Q: A histidine, the kind of residue that relays phosphate in HPt domains, sits on a helix at our site, which also offers leucines, a phenylalanine and several acidic side chains. The target is an HPt domain-containing protein, and the binder is a nanobody, numbered sequentially along its chain.

Target: MQHRPTPSEPLWAAACGEHLDPEVIASLVDLGGEDEPDLIVELIDLFFEDADVRILDLENAFKAHDWDQVVRVAHTLKGASGTIGAIRLSEACKAVEMEARDGGLTSESLDRAIESHLSAQFSLVCLRAQLTGLDGGHQQRTA

Starting nanobody: QVQLQESGGGLVQPGGSLRLSCAASGTSSNLLLAGWYRQAPGKERELVASIILGVRPRYAESVEGRFTISRDNVKNTLYLQMNSLKPEDTAMYYCRDRRTRSWGQGTQVTVSS

Predicted starting complex, target first:
Amino acid sequence: MQHRPTPSEPLWAAACGEHLDPEVIASLVDLGGEDEPDLIVELIDLFFEDADVRILDLENAFKAHDWDQVVRVAHTLKGASGTIGAIRLSEACKAVEMEARDGGLTSESLDRAIESHLSAQFSLVCLRAQLTGLDGGHQQRTA
Amino acid sequence: QVQLQESGGGLVQPGGSLRLSCAASGTSSNLLLAGWYRQAPGKERELVASIILGVRPRYAESVEGRFTISRDNVKNTLYLQMNSLKPEDTAMYYCRDRRTRSWGQGTQVTVSS
């Protein structure tokens, strides 16, 4: 069943879907407040740059059977994704980290992390457009 | 529960240096969105330096070029390297995990002329 935002919900809430935690996003918007209104956008942009690199590092470490490197990269991506509210990606990275520590990491778990990354990326692109569109429209005196 | 422990404060002469540390413990703190704040006697707490996703530093104008914020991923520890210290840097310095909104107890920095 598709969730429809209520009149009291921010317009960007629907962009979160199942891949972004709207409570985390709301807290990040609130954290920026009036003093740092672009904080959430900056955080999204930095996450894009960091996550793309981490996914490549993860794939390369897996191919090399460098399980210590897989653990380190997955741990870092788990934390970054959790910070931005990419909850499915964070859980997928947690699974990769745990399985690599145990010596049982499969290509299926790695593929799930890659797929979760692509899904989170899509949702974050949509969210970013909503946040900058509202911000840009507000600056142009929209009603 | 997040626990933040600052250390490294002390008494130093003008022009001196100090390095503050903030060790995070608990299940939810990773200090990827974190900062250092300070409060001088009779003044409001102010942001000194912050770090975004552990890599993007930001500084108050009053400390730019003199202070460096950094994070150690392995130790889960936030640092503030303070160089060219001035008497106006005298304050209680606090670590904050901005994601969890947690504060440390603070560490005193005193720069005496």
């Amino acid at each position: 069943m598709q969730h429809r935002p209520t009149p009291s919900e921010p317009l960007w809430a629907a962009a979160c879907g199942e891949h972004l935690d709207p409570e985390v996003i709301a807290s990040l918007v609130d954290l920026g407040g009036e003093d740092e209104p672009d904080l959430i956008v900056e955080l999204i942009d930095l996450f894009f740059e960091d996550a793309d690199v981490r996914i490549l590092d993860l794939e390369n470490a897996f191919k090399a059977h460098d399980w210590d490197q897989v653990v380190r990269v997955a741990h870092t991506l788990k934390g970054a994704s959790g910070t931005i509210g990419a909850i499915r990606l964070s859980e997928a990275c947690k699974a990769v980290e745990m399985e690599a520590r145990d010596g049982g990491l499969t290509s299926e778990s790695l593929d799930r992390a890659i797929e979760s990354h692509l899904s989170a990326q899509f949702s974050l692109v949509c969210l970013r457009a909503q946040l900058t569109g509202l911000d840009g429209g507000h600056q142009q005196r929209t009603a | 529960q997040v626990q933040l422990q600052e250390s490294g404060g002390g008494l130093v002469q003008p022009g001196g240096s100090l390095r503050l540390s903030c060790a995070a413990s608990g299940t939810s703190s990773n200090l990827l969105l974190a900062g250092w704040y300070r409060q001088a006697p009779g003044k409001e707490r102010e942001l000194v330096a912050s770090i975004i996703l552990g890599v993007r530093p930001r500084y108050a104008e009053s400390v730019e070029g003199r202070f460096t914020i950094s994070r150690d991923n392995v130790k889960n520890t936030l640092y503030l390297q303070m160089n060219s210290l001035k008497p106006e840097d005298t304050a209680m310095y606090y670590c904050r995990d901005r994601r969890t909104r947690s504060w440390g107890q603070g560490t005193q920095v005193t720069v005496s002329s």

What kind of evidence do we have?

A: Every structure and binding effect described here is a computational prediction, not a measurement. Each mutant is compared with the working design, the best so far. At first that is the starting nanobody, which has no reliable placement on the target.

Q: N30Y in the binder's CDR1 with L53I in CDR2: keep or toss?

A: Toss; predicted binding worsens. One change swaps a small amide for an aromatic ring, and the other moves a branch closer to the backbone. Neither design docks convincingly, so contacts offer no explanation, and the two effects cannot be separated.

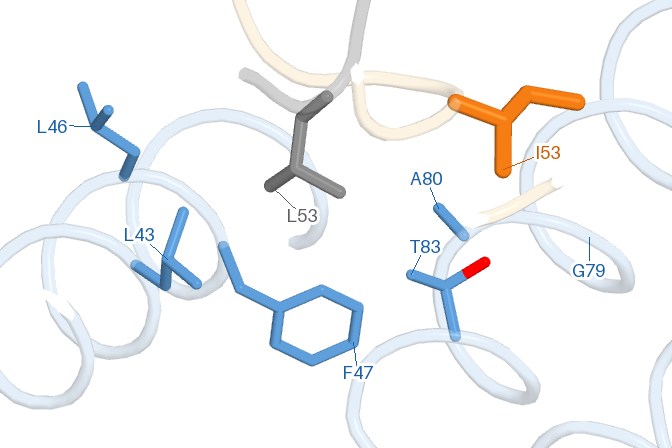
L53I near target L43, L46, F47 and T83, with the old side chain gray, the new one orange and target residues blue. Each close-up shows one of several predicted models, with close polar atoms joined by dashes; the text follows the consensus of the predictions, so the two can differ.

Q: Does L33V, in CDR1, leave the target bound more firmly?

A: No, less firmly, by prediction. Valine is still hydrophobic but has less reach than leucine. With the placement uncertain, no particular contact can be blamed.

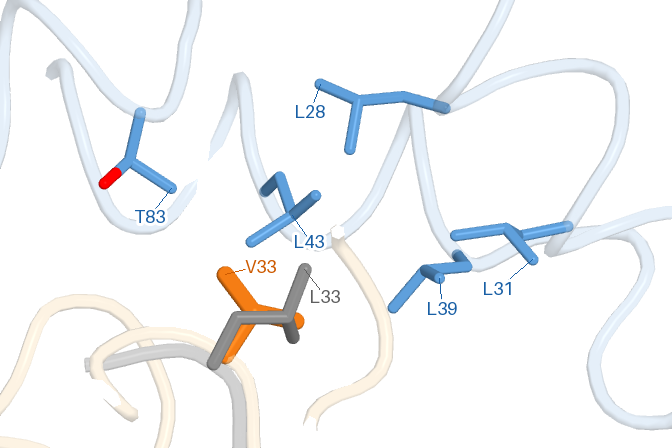
L33V with target L28, L31, L39, L43 and T83.

Q: How does R98L, in CDR3, stack up against the working design?

A: It is predicted to fall behind. Giving up a positive charge may be costly near an acidic surface, though there is no dependable pose to confirm that.

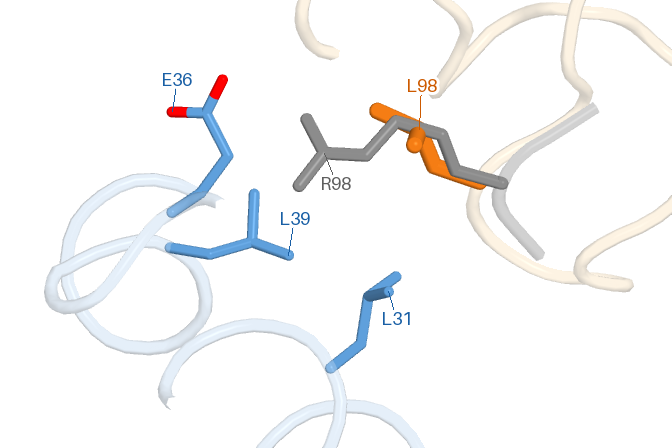
R98L with target L31, E36 and L39.

Q: Does V55M, in CDR2, do anything to binding?

A: Yes, it is expected to weaken it. A compact side chain becomes long and flexible, but the nanobody still fails to settle, leaving the cause unclear.

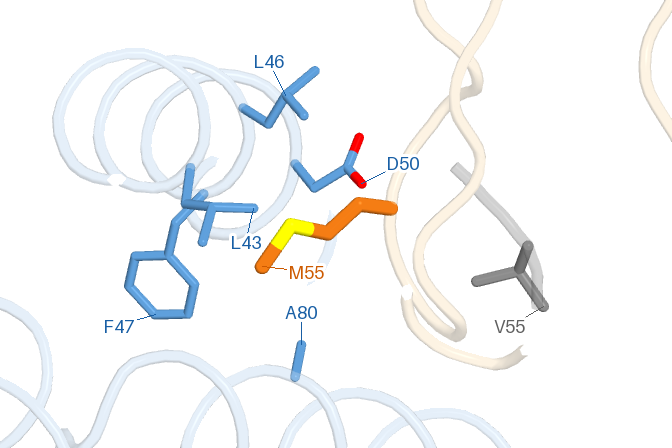
V55M near target L46, F47 and D50, with the old binder overlaid on the new pose.

Q: Is L33R a gain or a loss?

A: Seemingly a loss in computed binding. Again there are no trustworthy contacts. Since both a smaller and a charged replacement fare worse, this position may prefer a hydrophobic group of leucine's size.

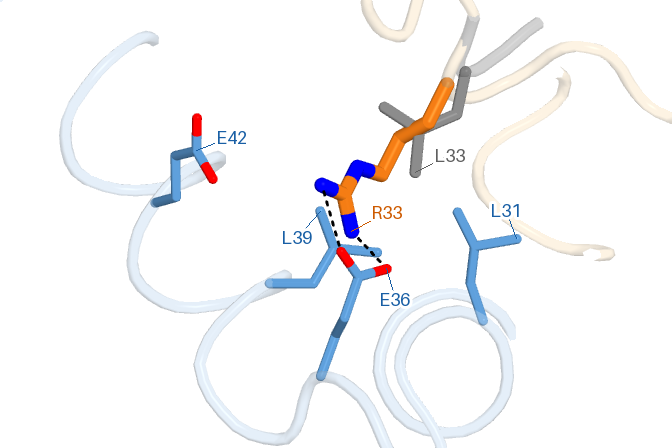
L33R near target L31, E36, L39 and E42, with the old binder overlaid on the new pose.

Q: Do I52L and R58K together, both in CDR2, weaken binding?

A: No, they greatly strengthen predicted binding, and this mutant becomes the working design. A credible pose appears where there was none. Binder L52 nestles against target L39, E42, L43 and L46, while binder K58 forms a salt bridge with target E42.

Both changes keep the chemistry and alter the shape. Leucine branches farther from the backbone than isoleucine, which may fit this leucine-rich helix better, and lysine has a more compact charged tip than arginine. Because they arrive together, neither can claim the credit alone.

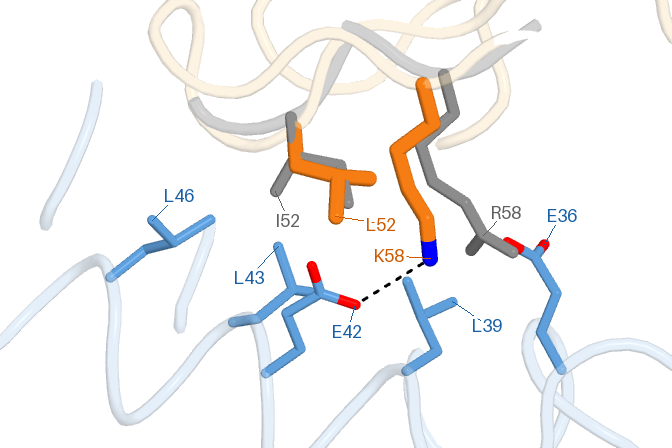
I52L and R58K with target E36, L39, E42, L43 and L46.

Q: On that new background, is L33Y one to keep or toss?

A: Toss; predicted binding worsens sharply. Binder L33 rests against target L31 and L43, and with tyrosine the reliable pose disappears. A bulky ring with a polar tip probably fits poorly between those leucines. Leucine's apparent match in size and greasiness would also account for the valine and arginine results.

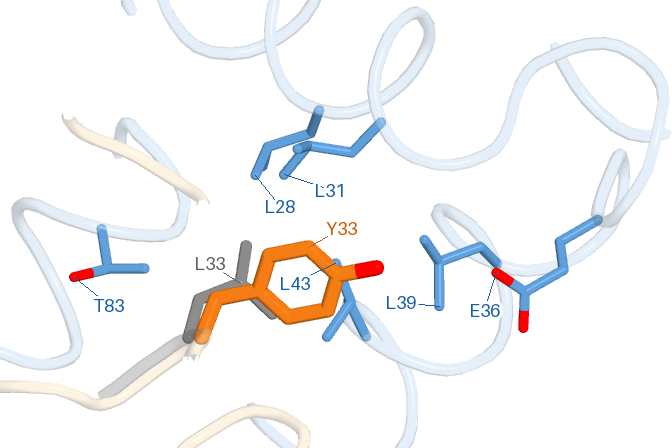
L33Y with target L28, L31, E36, L39, L43 and T83.

Q: Does V55Y give a firmer hold on the target?

A: No, the modelled hold is looser. Binder V55 only grazes target L46 and D50, whereas tyrosine hydrogen-bonds to the backbone of L46 and leans on D50. Those added contacts do not explain the decline. Taken with methionine, the result suggests that this position prefers a small residue.

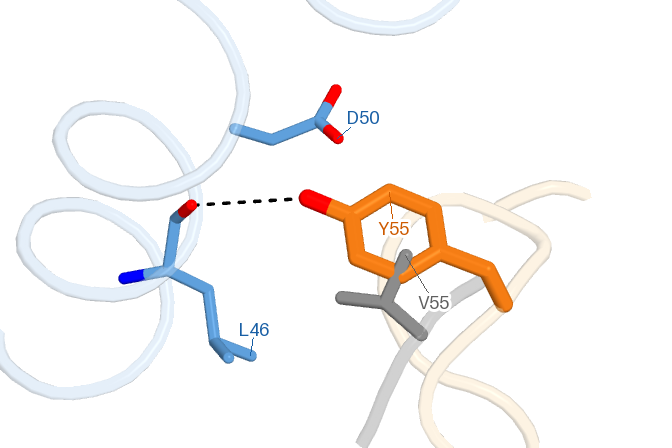
V55Y with target L46 and D50.

Q: How does R56W, in CDR2, compare with the working design?

A: Far behind it in predicted binding. Binder R56 makes a salt bridge with target E42 and lies against L46, which suits arginine's charged tip and hydrocarbon stem. With tryptophan, the nanobody no longer docks reliably. The ring offers hydrophobic surface but no charge, so the lost pairing, the added bulk or both are likely responsible.

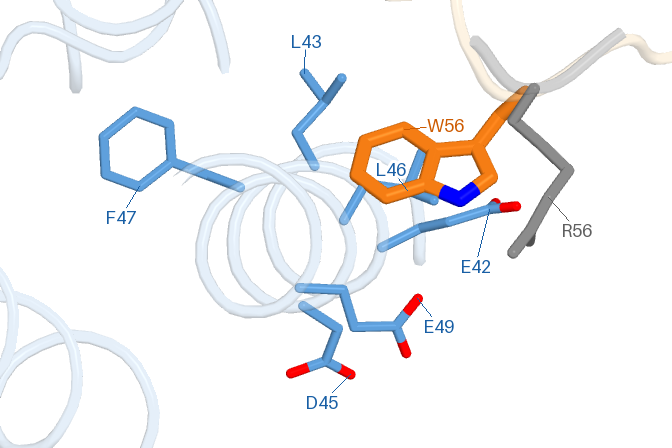
R56W near target E42, D45, L46 and E49, with the mutant overlaid on the earlier design's pose.

Q: Does R98F affect binding at all?

A: Yes, it weakens it in the prediction. Binder R98 touches target L31 and forms a salt bridge with E36, in a loop of the target. Phenylalanine keeps only the L31 contact. Elsewhere, binder N30 gains a hydrogen bond to target T83, and binder L32 also meets T83, but apparently that is not enough. Leucine fared worse here too, so the charge seems to matter.

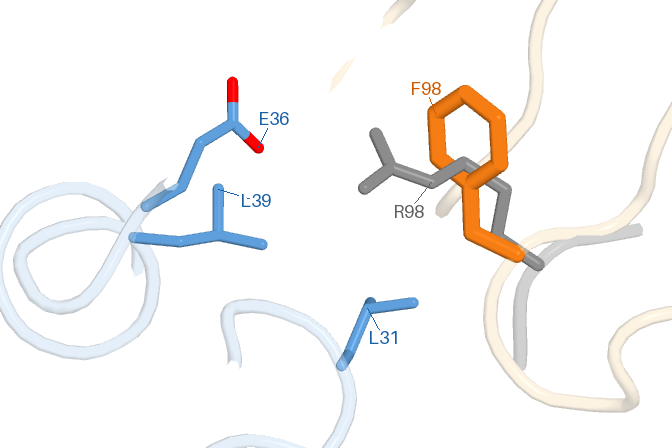
R98F with target L31, E36 and L39.

Q: Would you call L53F a gain or a loss?

A: A predicted loss. Binder L53 sits against target L46, F47, A80 and T83. Phenylalanine retains the last three, adds L43 and I84, and gives up L46. The patch is largely hydrophobic, so either residue suits its chemistry, but the rigid ring may fit its shape less well.

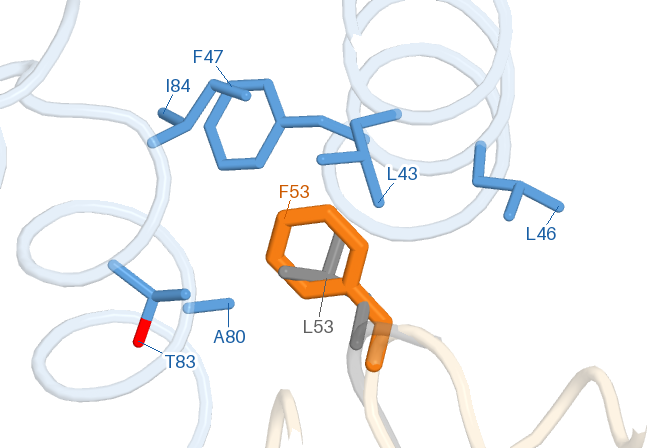
L53F with target L43, L46, F47, A80, T83 and I84.

Q: Does L32R, in CDR1, weaken binding?

A: Yes, it is computed to do so. Leucine and arginine both lie against target G79, and the mutant even gains a salt bridge between binder R56 and target E49. The contacts therefore give no clear reason. Glycine leaves a bare stretch of helix, which a nonpolar side chain may cover more comfortably than a charged one with no partner.

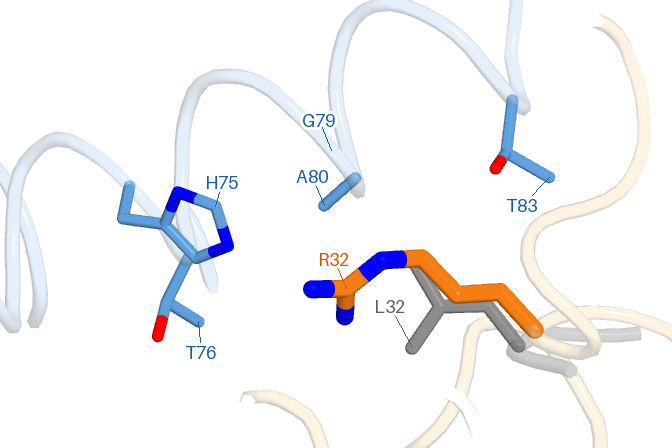
L32R with target H75, T76, G79, A80 and T83.

Q: P57T, in CDR2: keep or toss?

A: Keep; predicted binding improves, and the working design now carries T57. Neither proline nor threonine makes lasting contact with the target, so the effect is presumably indirect. Removing proline's backbone constraint may help the neighbouring binder residues R56 and K58 settle against target E42.

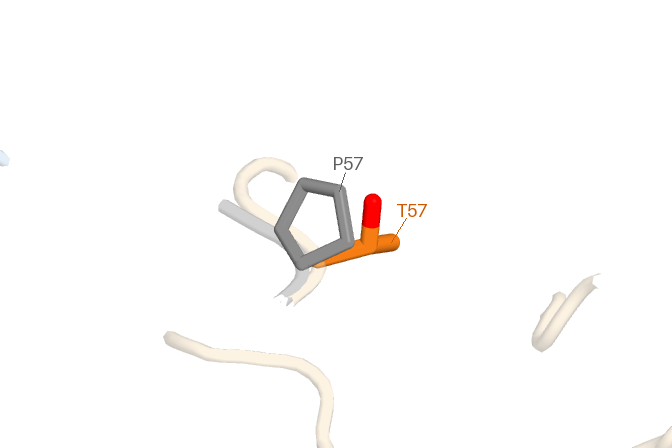
P57T, with no target residue close enough to be drawn.

Q: Is the target held more firmly with R99N, in CDR3?

A: Yes, more firmly according to the prediction, so N99 joins the working design. Binder R99 presses on target T83 without forming a salt bridge, while the shorter asparagine just brushes L28 and T83. Less contact does not itself explain a gain. One possibility is that it helps to remove a long, unpaired charge from beside these uncharged residues.

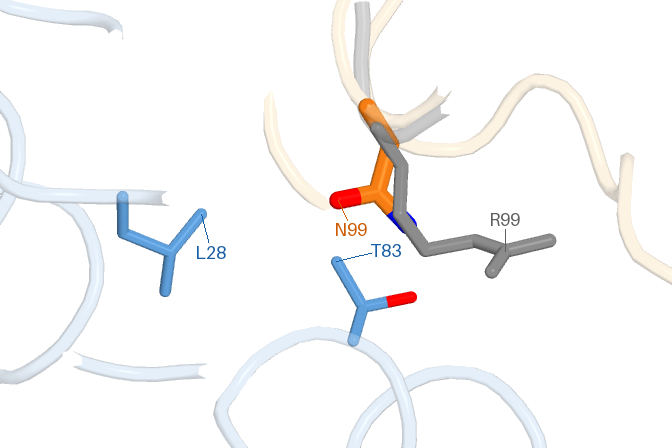
R99N with target L28 and T83.

Q: Where does K58S, combined with R101F in CDR3, stand against the working design?

A: Far behind on modelled binding. Serine at 58 gives up the salt bridge with target E42 and finds no stable replacement. Binder R101 hydrogen-bonds to both the side chain and backbone of target S27, pairs with D30 and rests on L31; phenylalanine preserves only the L31 contact. Binder L33 also shifts from target L31 to T83. Losing two salt bridges and the hydrogen bonds plausibly explains the drop, though each change's share is unknown.

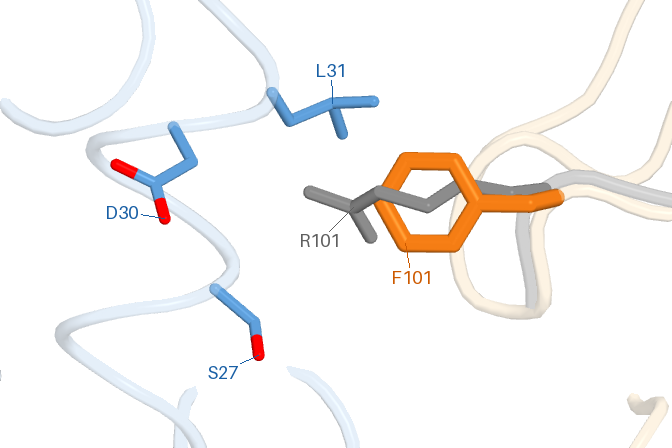
R101F with target S27, D30 and L31.

Q: With T57 and N99 in place, does L53F do anything to binding?

A: Yes, it again weakens predicted binding. Binder L53 now contacts target L43, L46, F47 and T83, and phenylalanine keeps all four while adding A80 and I84. CDR1 shifts too: binder N30 hydrogen-bonds to the backbone of target G79, L32 reaches target A80, and L33 trades target L31 for T83. The ring may be pushing its neighbours out of better positions. On both backgrounds, touching more residues fails to help.

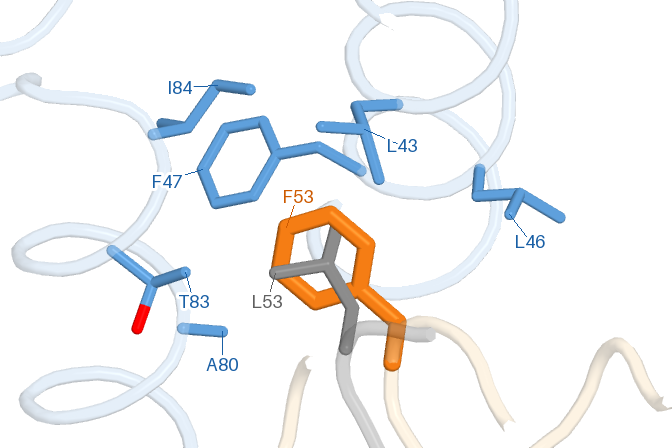
L53F with target L43, L46, F47, A80, T83 and I84.

Q: Which design comes out best overall?

A: The one carrying I52L, P57T, R58K and R99N. Its predicted binding is far better than the starting nanobody's, although the modelled interface merits only moderate confidence.

Final nanobody: QVQLQESGGGLVQPGGSLRLSCAASGTSSNLLLAGWYRQAPGKERELVASILLGVRTKYAESVEGRFTISRDNVKNTLYLQMNSLKPEDTAMYYCRDRNTRSWGQGTQVTVSS

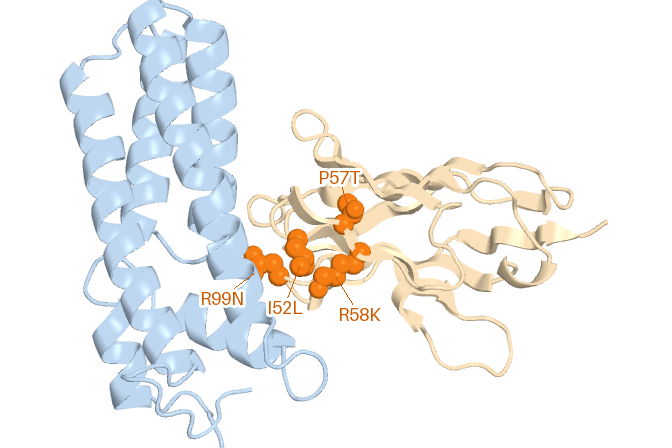
The final complex, with the target pale blue, the binder pale orange and side chains that differ from the start as orange spheres.

Q: So what does this target want from a binder?

A: The predictions favor a leucine core bordered by paired positive charges. Binder L33, L52 and L53 cover the hydrophobic face formed by target L31, L39, L43, L46 and F47. Beside them, binder L32 covers target G79, and binder N30 hydrogen-bonds to target T83.

Around that core, binder R56 and K58 pair with target E42, R98 with target E36, and R101 with target D30 and S27. Smaller uncharged residues are favored at binder positions 55 and 99, and threonine over proline at 57.

The predictions argue against aromatic rings at binder positions 33, 53 and 55, against arginine at 32, 33 and 99, and against trading the salt-bridging side chains for uncharged ones, even when new contacts appear.